The starting design is a minibinder of 87 residues that lays one helix and one strand against the strands of its target, a heat shock protein. All structures and binding effects described here come from computation, and none has been measured in a laboratory.

Target: MKKLAAVSLISLALAGCVNPGKASVQTEQLENHRFVLENVDGKAVKGGKTQPEIRFSAQPNISLINNIVVSGTMCNGFNGQGKLSEGELTVKTLAMTRKLCTEPQLNELDQTIADMLRAGAQVDLTEDQLTLATANKTLMFKRVE

Starting design: SEERREMILIMLQMGADLATQSAEEDYGEIDSATLDADVDDDDDGDNGITPATVYVYDADGNLHIYDLILTYDEDDDPEYPVEIYEN

Predicted starting complex, target first:
Amino acid sequence: MKKLAAVSLISLALAGCVNPGKASVQTEQLENHRFVLENVDGKAVKGGKTQPEIRFSAQPNISLINNIVVSGTMCNGFNGQGKLSEGELTVKTLAMTRKLCTEPQLNELDQTIADMLRAGAQVDLTEDQLTLATANKTLMFKRVE
Amino acid sequence: SEERREMILIMLQMGADLATQSAEEDYGEIDSATLDADVDDDDDGDNGITPATVYVYDADGNLHIYDLILTYDEDDDPEYPVEIYEN
Repeated sequence: MKKLAAVSLISLALAGCVNPGKASVQTEQLENHRFVLENVDGKAVKGGKTQPEIRFSAQPNISLINNIVVSGTMCNGFNGQGKLSEGELTVKTLAMTRKLCTEPQLNELDQTIADMLRAGAQVDLTEDQLTLATANKTLMFKRVE
Repeated sequence: SEERREMILIMLQMGADLATQSAEEDYGEIDSATLDADVDDDDDGDNGITPATVYVYDADGNLHIYDLILTYDEDDDPEYPVEIYEN
């Protein structure tokens, strides 16, 4: 059941410009970069005091089925160990702080990112844009580092 | 089981790291962080919620305390939420 990445990402992000046989995003392409959230389902994000972001780093333990560490902030900070496989990123165990932001969109984004990563998100990466997508949600980030 | 205990230890470390990160964002440079947890080491005793506490000292000597709540659900799709609350 690992073919969702090719269908979903192509139809949403790359109409008319798809390279047949494009390889899945690899962990090394994501690691050690900072990605700032620009939009949700095509609508701009108002970040307020903090800018929503996501980062990736190498998994320190090789004895686990996970191969990447995911961290970031929407309203609350989060981190978790995840699995990137065939263009799908899944994080089943996500740690998250619990505060309430005055910006309602940020509070909603805490749940959104947790749900997407738990369900498994399709990953597309260009030079400066990261896209995480499920059947009903698309987050687009800009690489700033 | 050893697998379950290993997962709980990973979740505790994730929570401690996030609590330390949160304190650094809110209060500045962190001097130290100490995790206080009672981890079950047996298959029989490790269903449900594992409470833990992180004591974080910032560079000014102020103490910040975070409660960690680990929920361990085995019944459906294994999901191990870790929630961090500042006292």

On the binder's first helix, M14 rests against target T93 and A95, while L18 covers target G77, F78 and A95 through T97. The binder's fourth strand pairs with the target backbone, V82 hydrogen bonding to target L94 and M96, and I84 to target M96 and R98. Binder D77 and E79 form salt bridges with target K92 and R118, respectively.

The first mutant combines Y80W and E83L, replacing strand residues that touch target T93 and R98. It ranks far lower than the starting design and has no reliable pose. Either the larger ring or the loss of an acid beside arginine could be responsible.

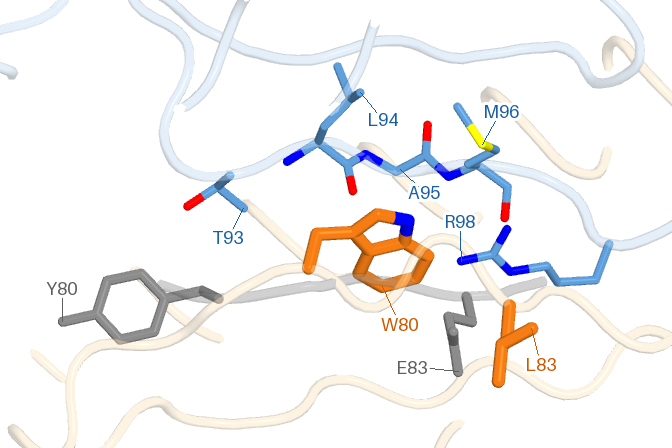
Y80W and E83L on the earlier pose near target T93 and R98, with old side chains gray, new ones orange and target residues blue. In every panel, a dashed line is a polar contact in that particular model; the text follows the consensus of the predictions, so the two can differ.

I10V, L18F and Y85K alter a light contact with target Q81, the patch around target F78, and packing against target R98. The mutant badly underperforms in silico, and its placement is uncertain. Phenylalanine may crowd the patch, or lysine may repel the arginine.

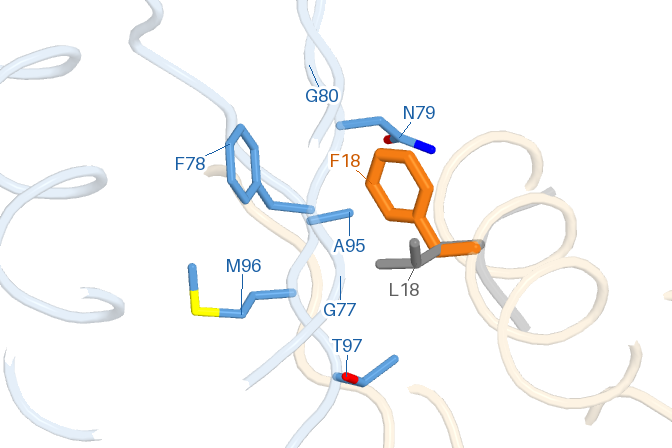
L18F on the earlier pose, facing target G77, F78 and A95.

L18Y alone changes the helix residue lying across target G77, F78 and A95 through T97. It is predicted to impair binding severely. No dependable pose emerges, suggesting that this shallow surface accommodates leucine better than a long, rigid ring.

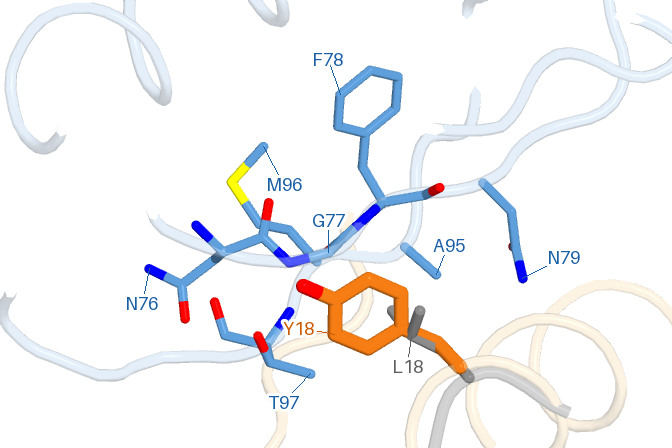
L18Y on the earlier pose, beside target G77, F78 and T97.

The next mutant carries M7H, M14V and Y80T. Binder M7 has no lasting contact, M14 touches target T93 and A95, and Y80 touches target T93. The set is predicted to be tolerated, without gain, and is not kept. H7 now meets target T93, V14 meets target N79, and binder E25 and D26 pair with target K99. These gains may offset the looser contacts of T80 and L18.

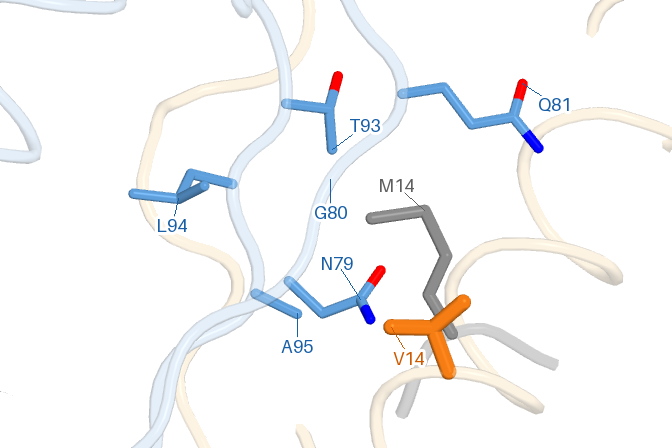
M14V near target N79, T93 and A95.

L18F returns with E25G and Y80N, at positions touching the target F78 patch, T50 (faintly) and T93. Together they are predicted to be highly damaging, leaving no trustworthy pose. A ring at 18 is again suspect, although glycine could also destabilize the helix.

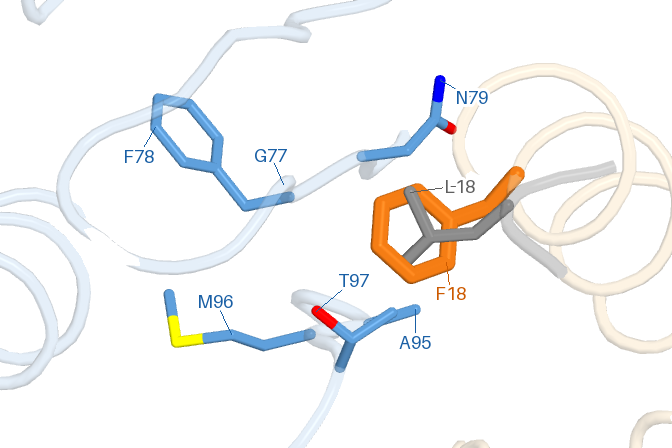
L18F with target G77, F78 and M96.

P81T replaces a proline in the pairing strand that only grazes target L94. It is predicted to boost binding greatly, and this mutant becomes the current lead. Threonine also only grazes L94, but binder M11 now packs there, and M14 moves from target T93 toward N79 and Q81. Proline suits strands poorly and threonine suits them well, so the benefit probably comes from a better backbone shape.

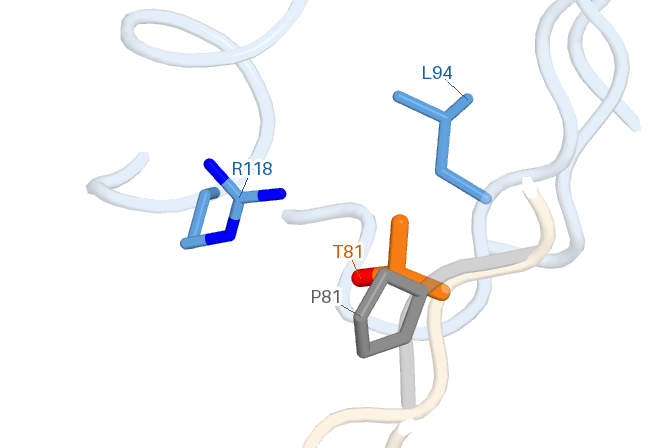
P81T near target L94 and R118.

I10F and N87Q change a helix residue that brushes target I62 and Q81 and a terminal residue with no stable contact. The mutant outperforms the current lead in silico and replaces it. F10 packs on target Q81, which M14 relinquishes, while Q87 stays free. The ring's greater reach is the likelier cause, though it is not tested alone.

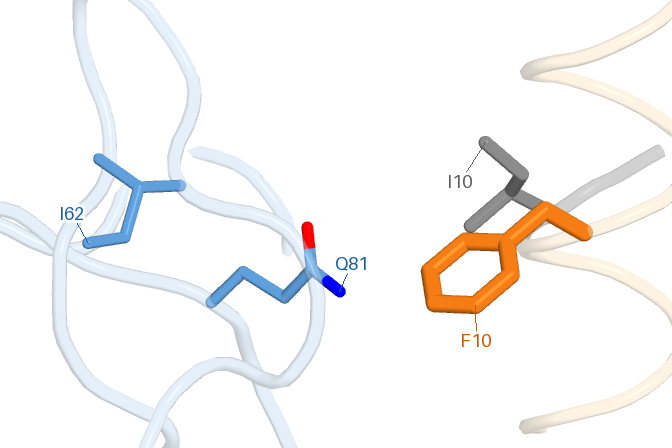
I10F beside target I62 and Q81.

G15R, Y80F and V82M come next. Binder G15 lies just within reach of target A95, while Y80 and V82 pair with the backbone of target K92, L94 and M96. This mutant ranks much lower. The binder shifts, R15 and F80 hydrogen bond with target T93, and M82 loses steady contact. Added bulk near target A95 may pry the strands apart.

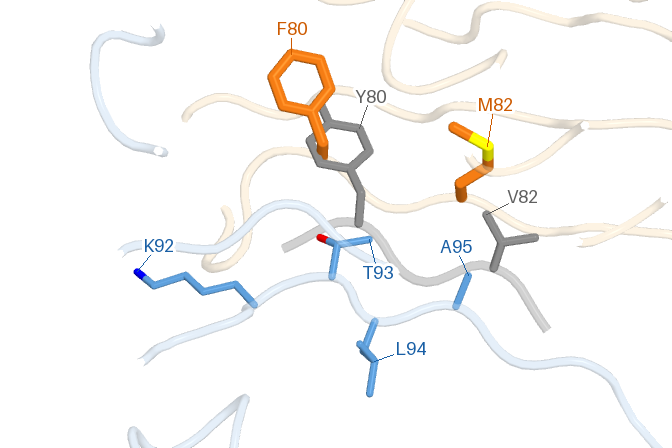
Y80F and V82M near target K92, T93, L94 and A95.

In M11L, E25S and I84Y, the old methionine touches target T93 and L94, the glutamate has no regular partner, and the isoleucine lies on target M96 and T97. Predicted binding falls sharply, with no well-defined pose. Tyrosine may fit the paired strand poorly, but its effect cannot be separated from the others.

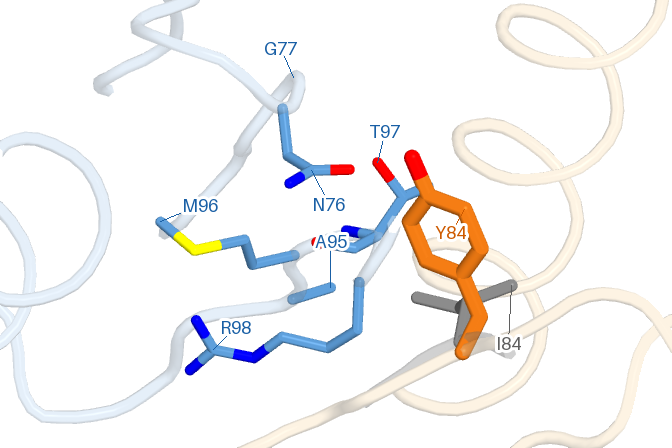
I84Y on the earlier pose, near target M96, T97 and R98.

D26W and Y85V replace residues that skim target K99 and pack on target R98, respectively. The pair is predicted to diminish binding greatly. Both contacts nevertheless persist, and binder T81 gains a hydrogen bond to target R118, so the contacts do not explain the loss.

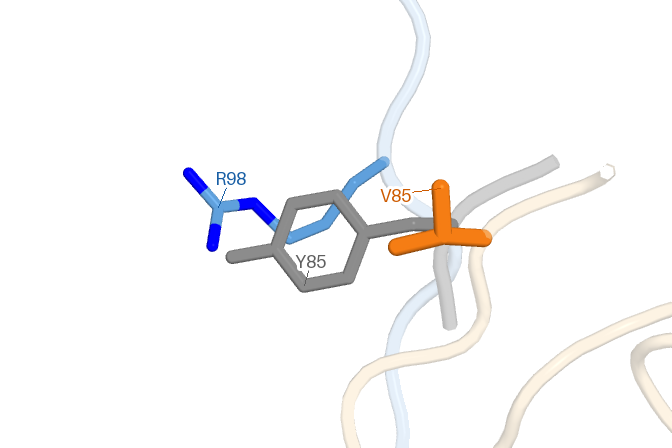
Y85V beside target R98.

L18Y, E83P and I84L alter the contact with the target F78 patch, a salt bridge the current lead makes with target R98, and packing on target M96 and T97. The mutant ranks far lower and cannot be placed reliably. L18Y has already been damaging alone, and proline probably distorts the strand as well.

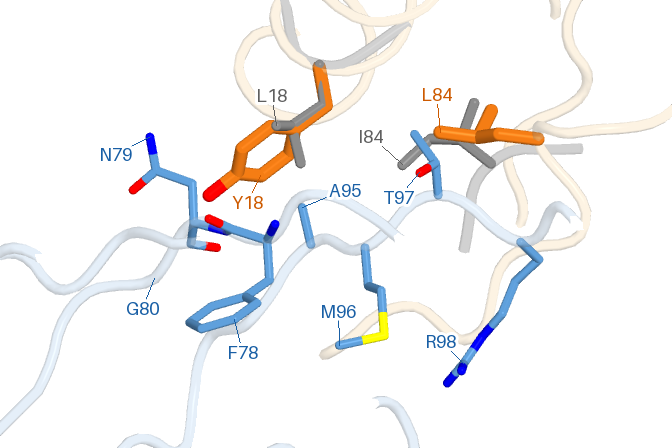
L18Y and I84L on the earlier pose, near target F78, M96 and T97.

E83K reverses the charge of the residue paired with target R98. It is predicted to be very damaging, and the model finds no convincing pose. Exchanging attraction for repulsion beside the arginine is the likely reason.

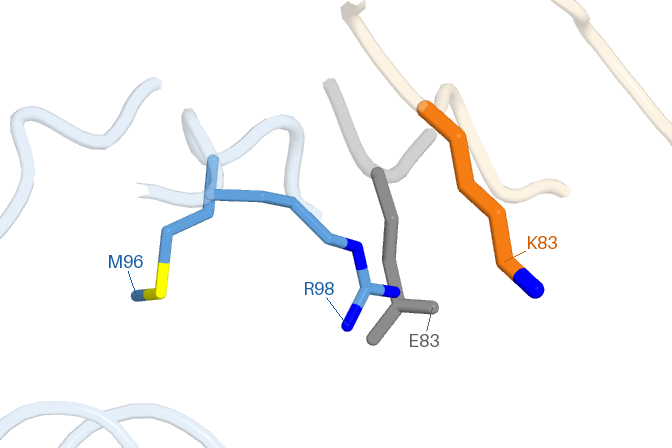
E83K near target M96 and R98.

S22T, V82Y and I84Y change a faint contact with target T97 and the strand residues lying on target A95 through T97. The mutant underperforms in silico by a wide margin. In a different pose, Y82 hydrogen bonds to target N79, and both positions 82 and 84 lose their backbone pairing. The rings are probably too large for the original arrangement.

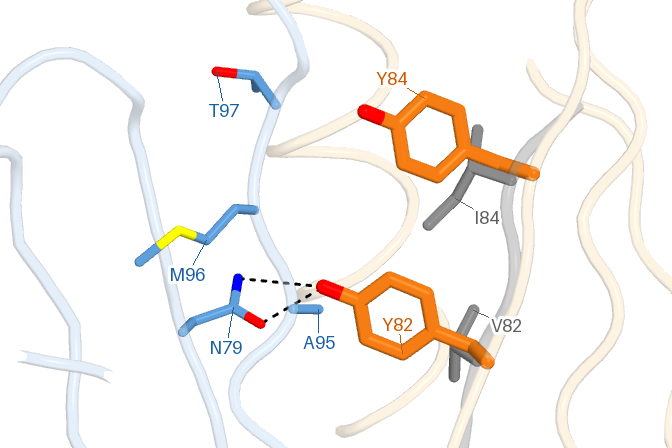
I84Y and V82Y near target N79, A95 and T97, with the old binder laid onto the new pose.

M14Y and V82F put rings in place of a methionine on target N79 and G80 and the valine on target A95. They are predicted to impair binding heavily. No clear pose remains, perhaps because helix and strand both need to lie close to the target here.

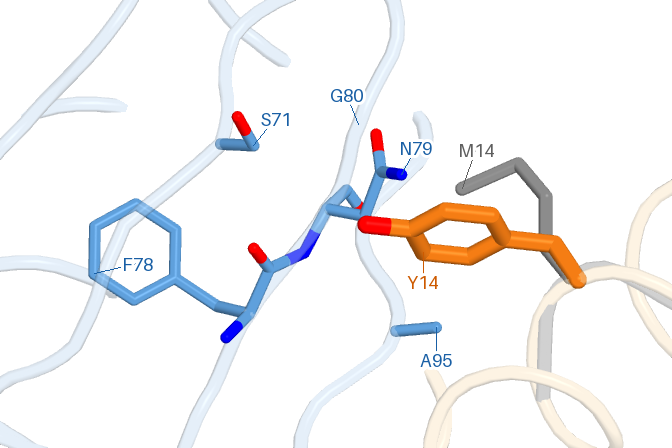
M14Y on the earlier pose, near target N79, G80 and A95.

V82L adds a single carbon to the strand residue on target A95. The mutant ranks far lower, without a credible pose. Valine branches next to the backbone, a shape that favors strands, and leucine likely loses that advantage while demanding more room.

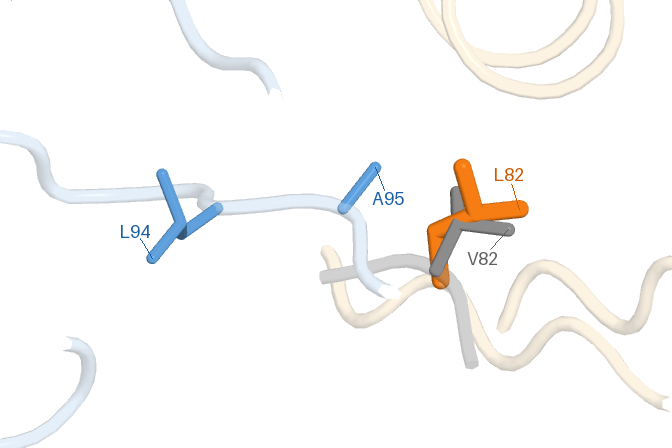
V82L beside target L94 and A95.

L18D and E79T replace the leucine on the target F78 patch and a glutamate bridging target K92 and R118. The pair is predicted to diminish binding steeply, and the pose becomes uncertain. Burying aspartate where leucine sat is probably costly, though the removed salt bridges could contribute.

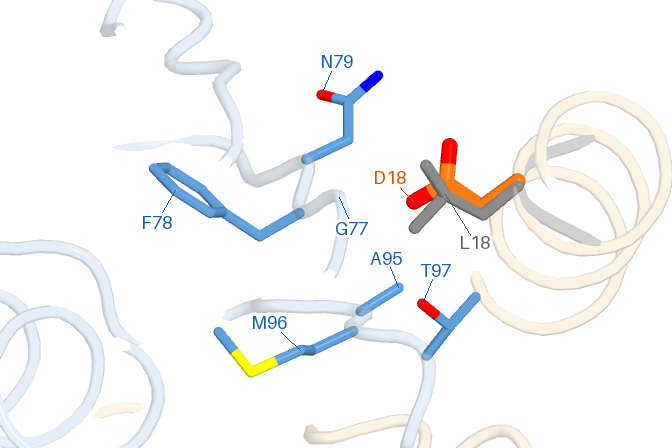
L18D on the earlier pose, near target G77, F78 and A95.

M14L, P78Q and V82F alter contacts with target N79 and G80, K92 (a marginal one) and A95. This mutant ranks lower. The binder shifts so that L14 reaches target V69 and N79, while Q78 makes no lasting contact. F82 still touches target A95 but loses its backbone hydrogen bonds, again suggesting that bulk here disrupts pairing.

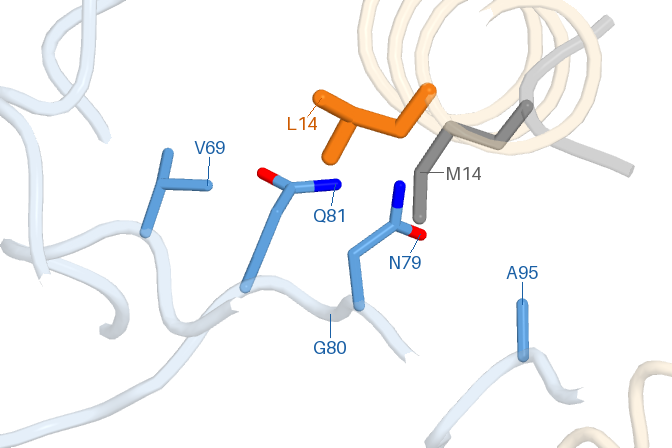
M14L among target V69, N79 and G80.

S22N, E74D and E83D change a slight contact with target T97, a loop residue without a partner, and the salt bridge to target R98. The set is predicted to be advantageous and is carried into the current lead. N22 packs on target T97, D83 keeps the bridge, and D74 remains free. Fuller packing or a better-placed acid may help, but neither is isolated.

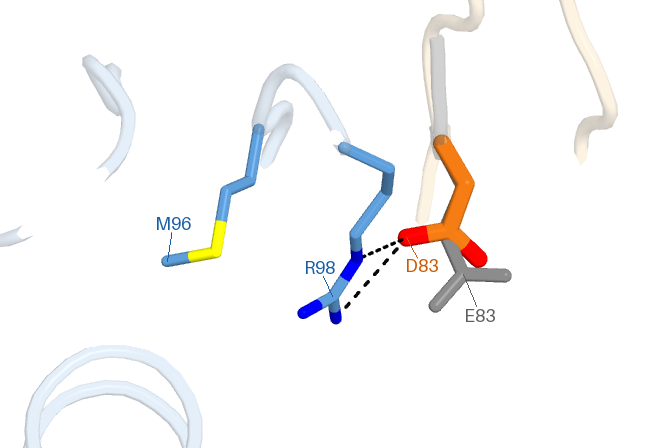
E83D near target M96 and R98.

N22S and E79V undo the substitution facing target T97 and replace the acid bridging target K92 and R118. The mutant ranks about level with the current lead, which is retained. S22 only brushes T97, while V79 packs on both basic residues without salt bridges. Unless the changes offset each other, neither N22 nor the charge at 79 appears essential.

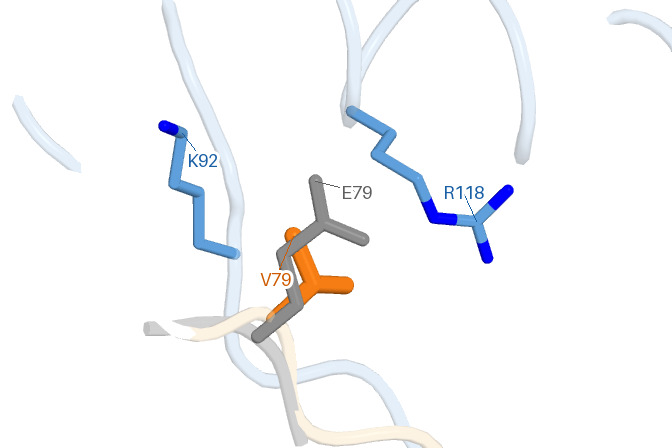
E79V with target K92 and R118.

The best design overall carries I10F, S22N, E74D, P81T, E83D and N87Q. It ranks far higher than the starting design, and its interface is predicted with confidence.

Final design: SEERREMILFMLQMGADLATQNAEEDYGEIDSATLDADVDDDDDGDNGITPATVYVYDADGNLHIYDLILTYDDDDDPEYTVDIYEQ

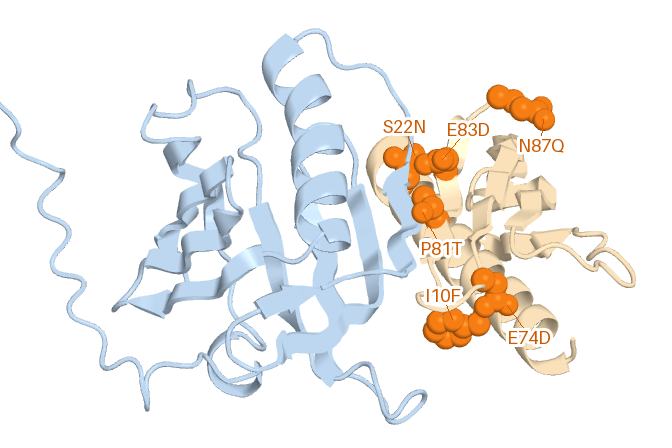
The whole final complex, with the target pale blue, the binder pale orange and side chains that differ from the start as orange spheres.

For this target, the predictions favor a binder strand paired with target K92 through R98 by way of binder positions 80, 82 and 84. They favor threonine over proline at 81, compact valine at 82, and an acid at 83 facing target R98. I84 and Y85 are sensible to keep, although neither is changed alone. On the helix, they favor leucine at 18 over the target F78 patch, supported by methionines at 11 and 14 and probably phenylalanine at 10. The side chains at 22, 79 and 80 appear more forgiving. What they disfavor is a ring or an acid at 18, a larger residue at 82, a positive charge at 83, and proline within the pairing strand.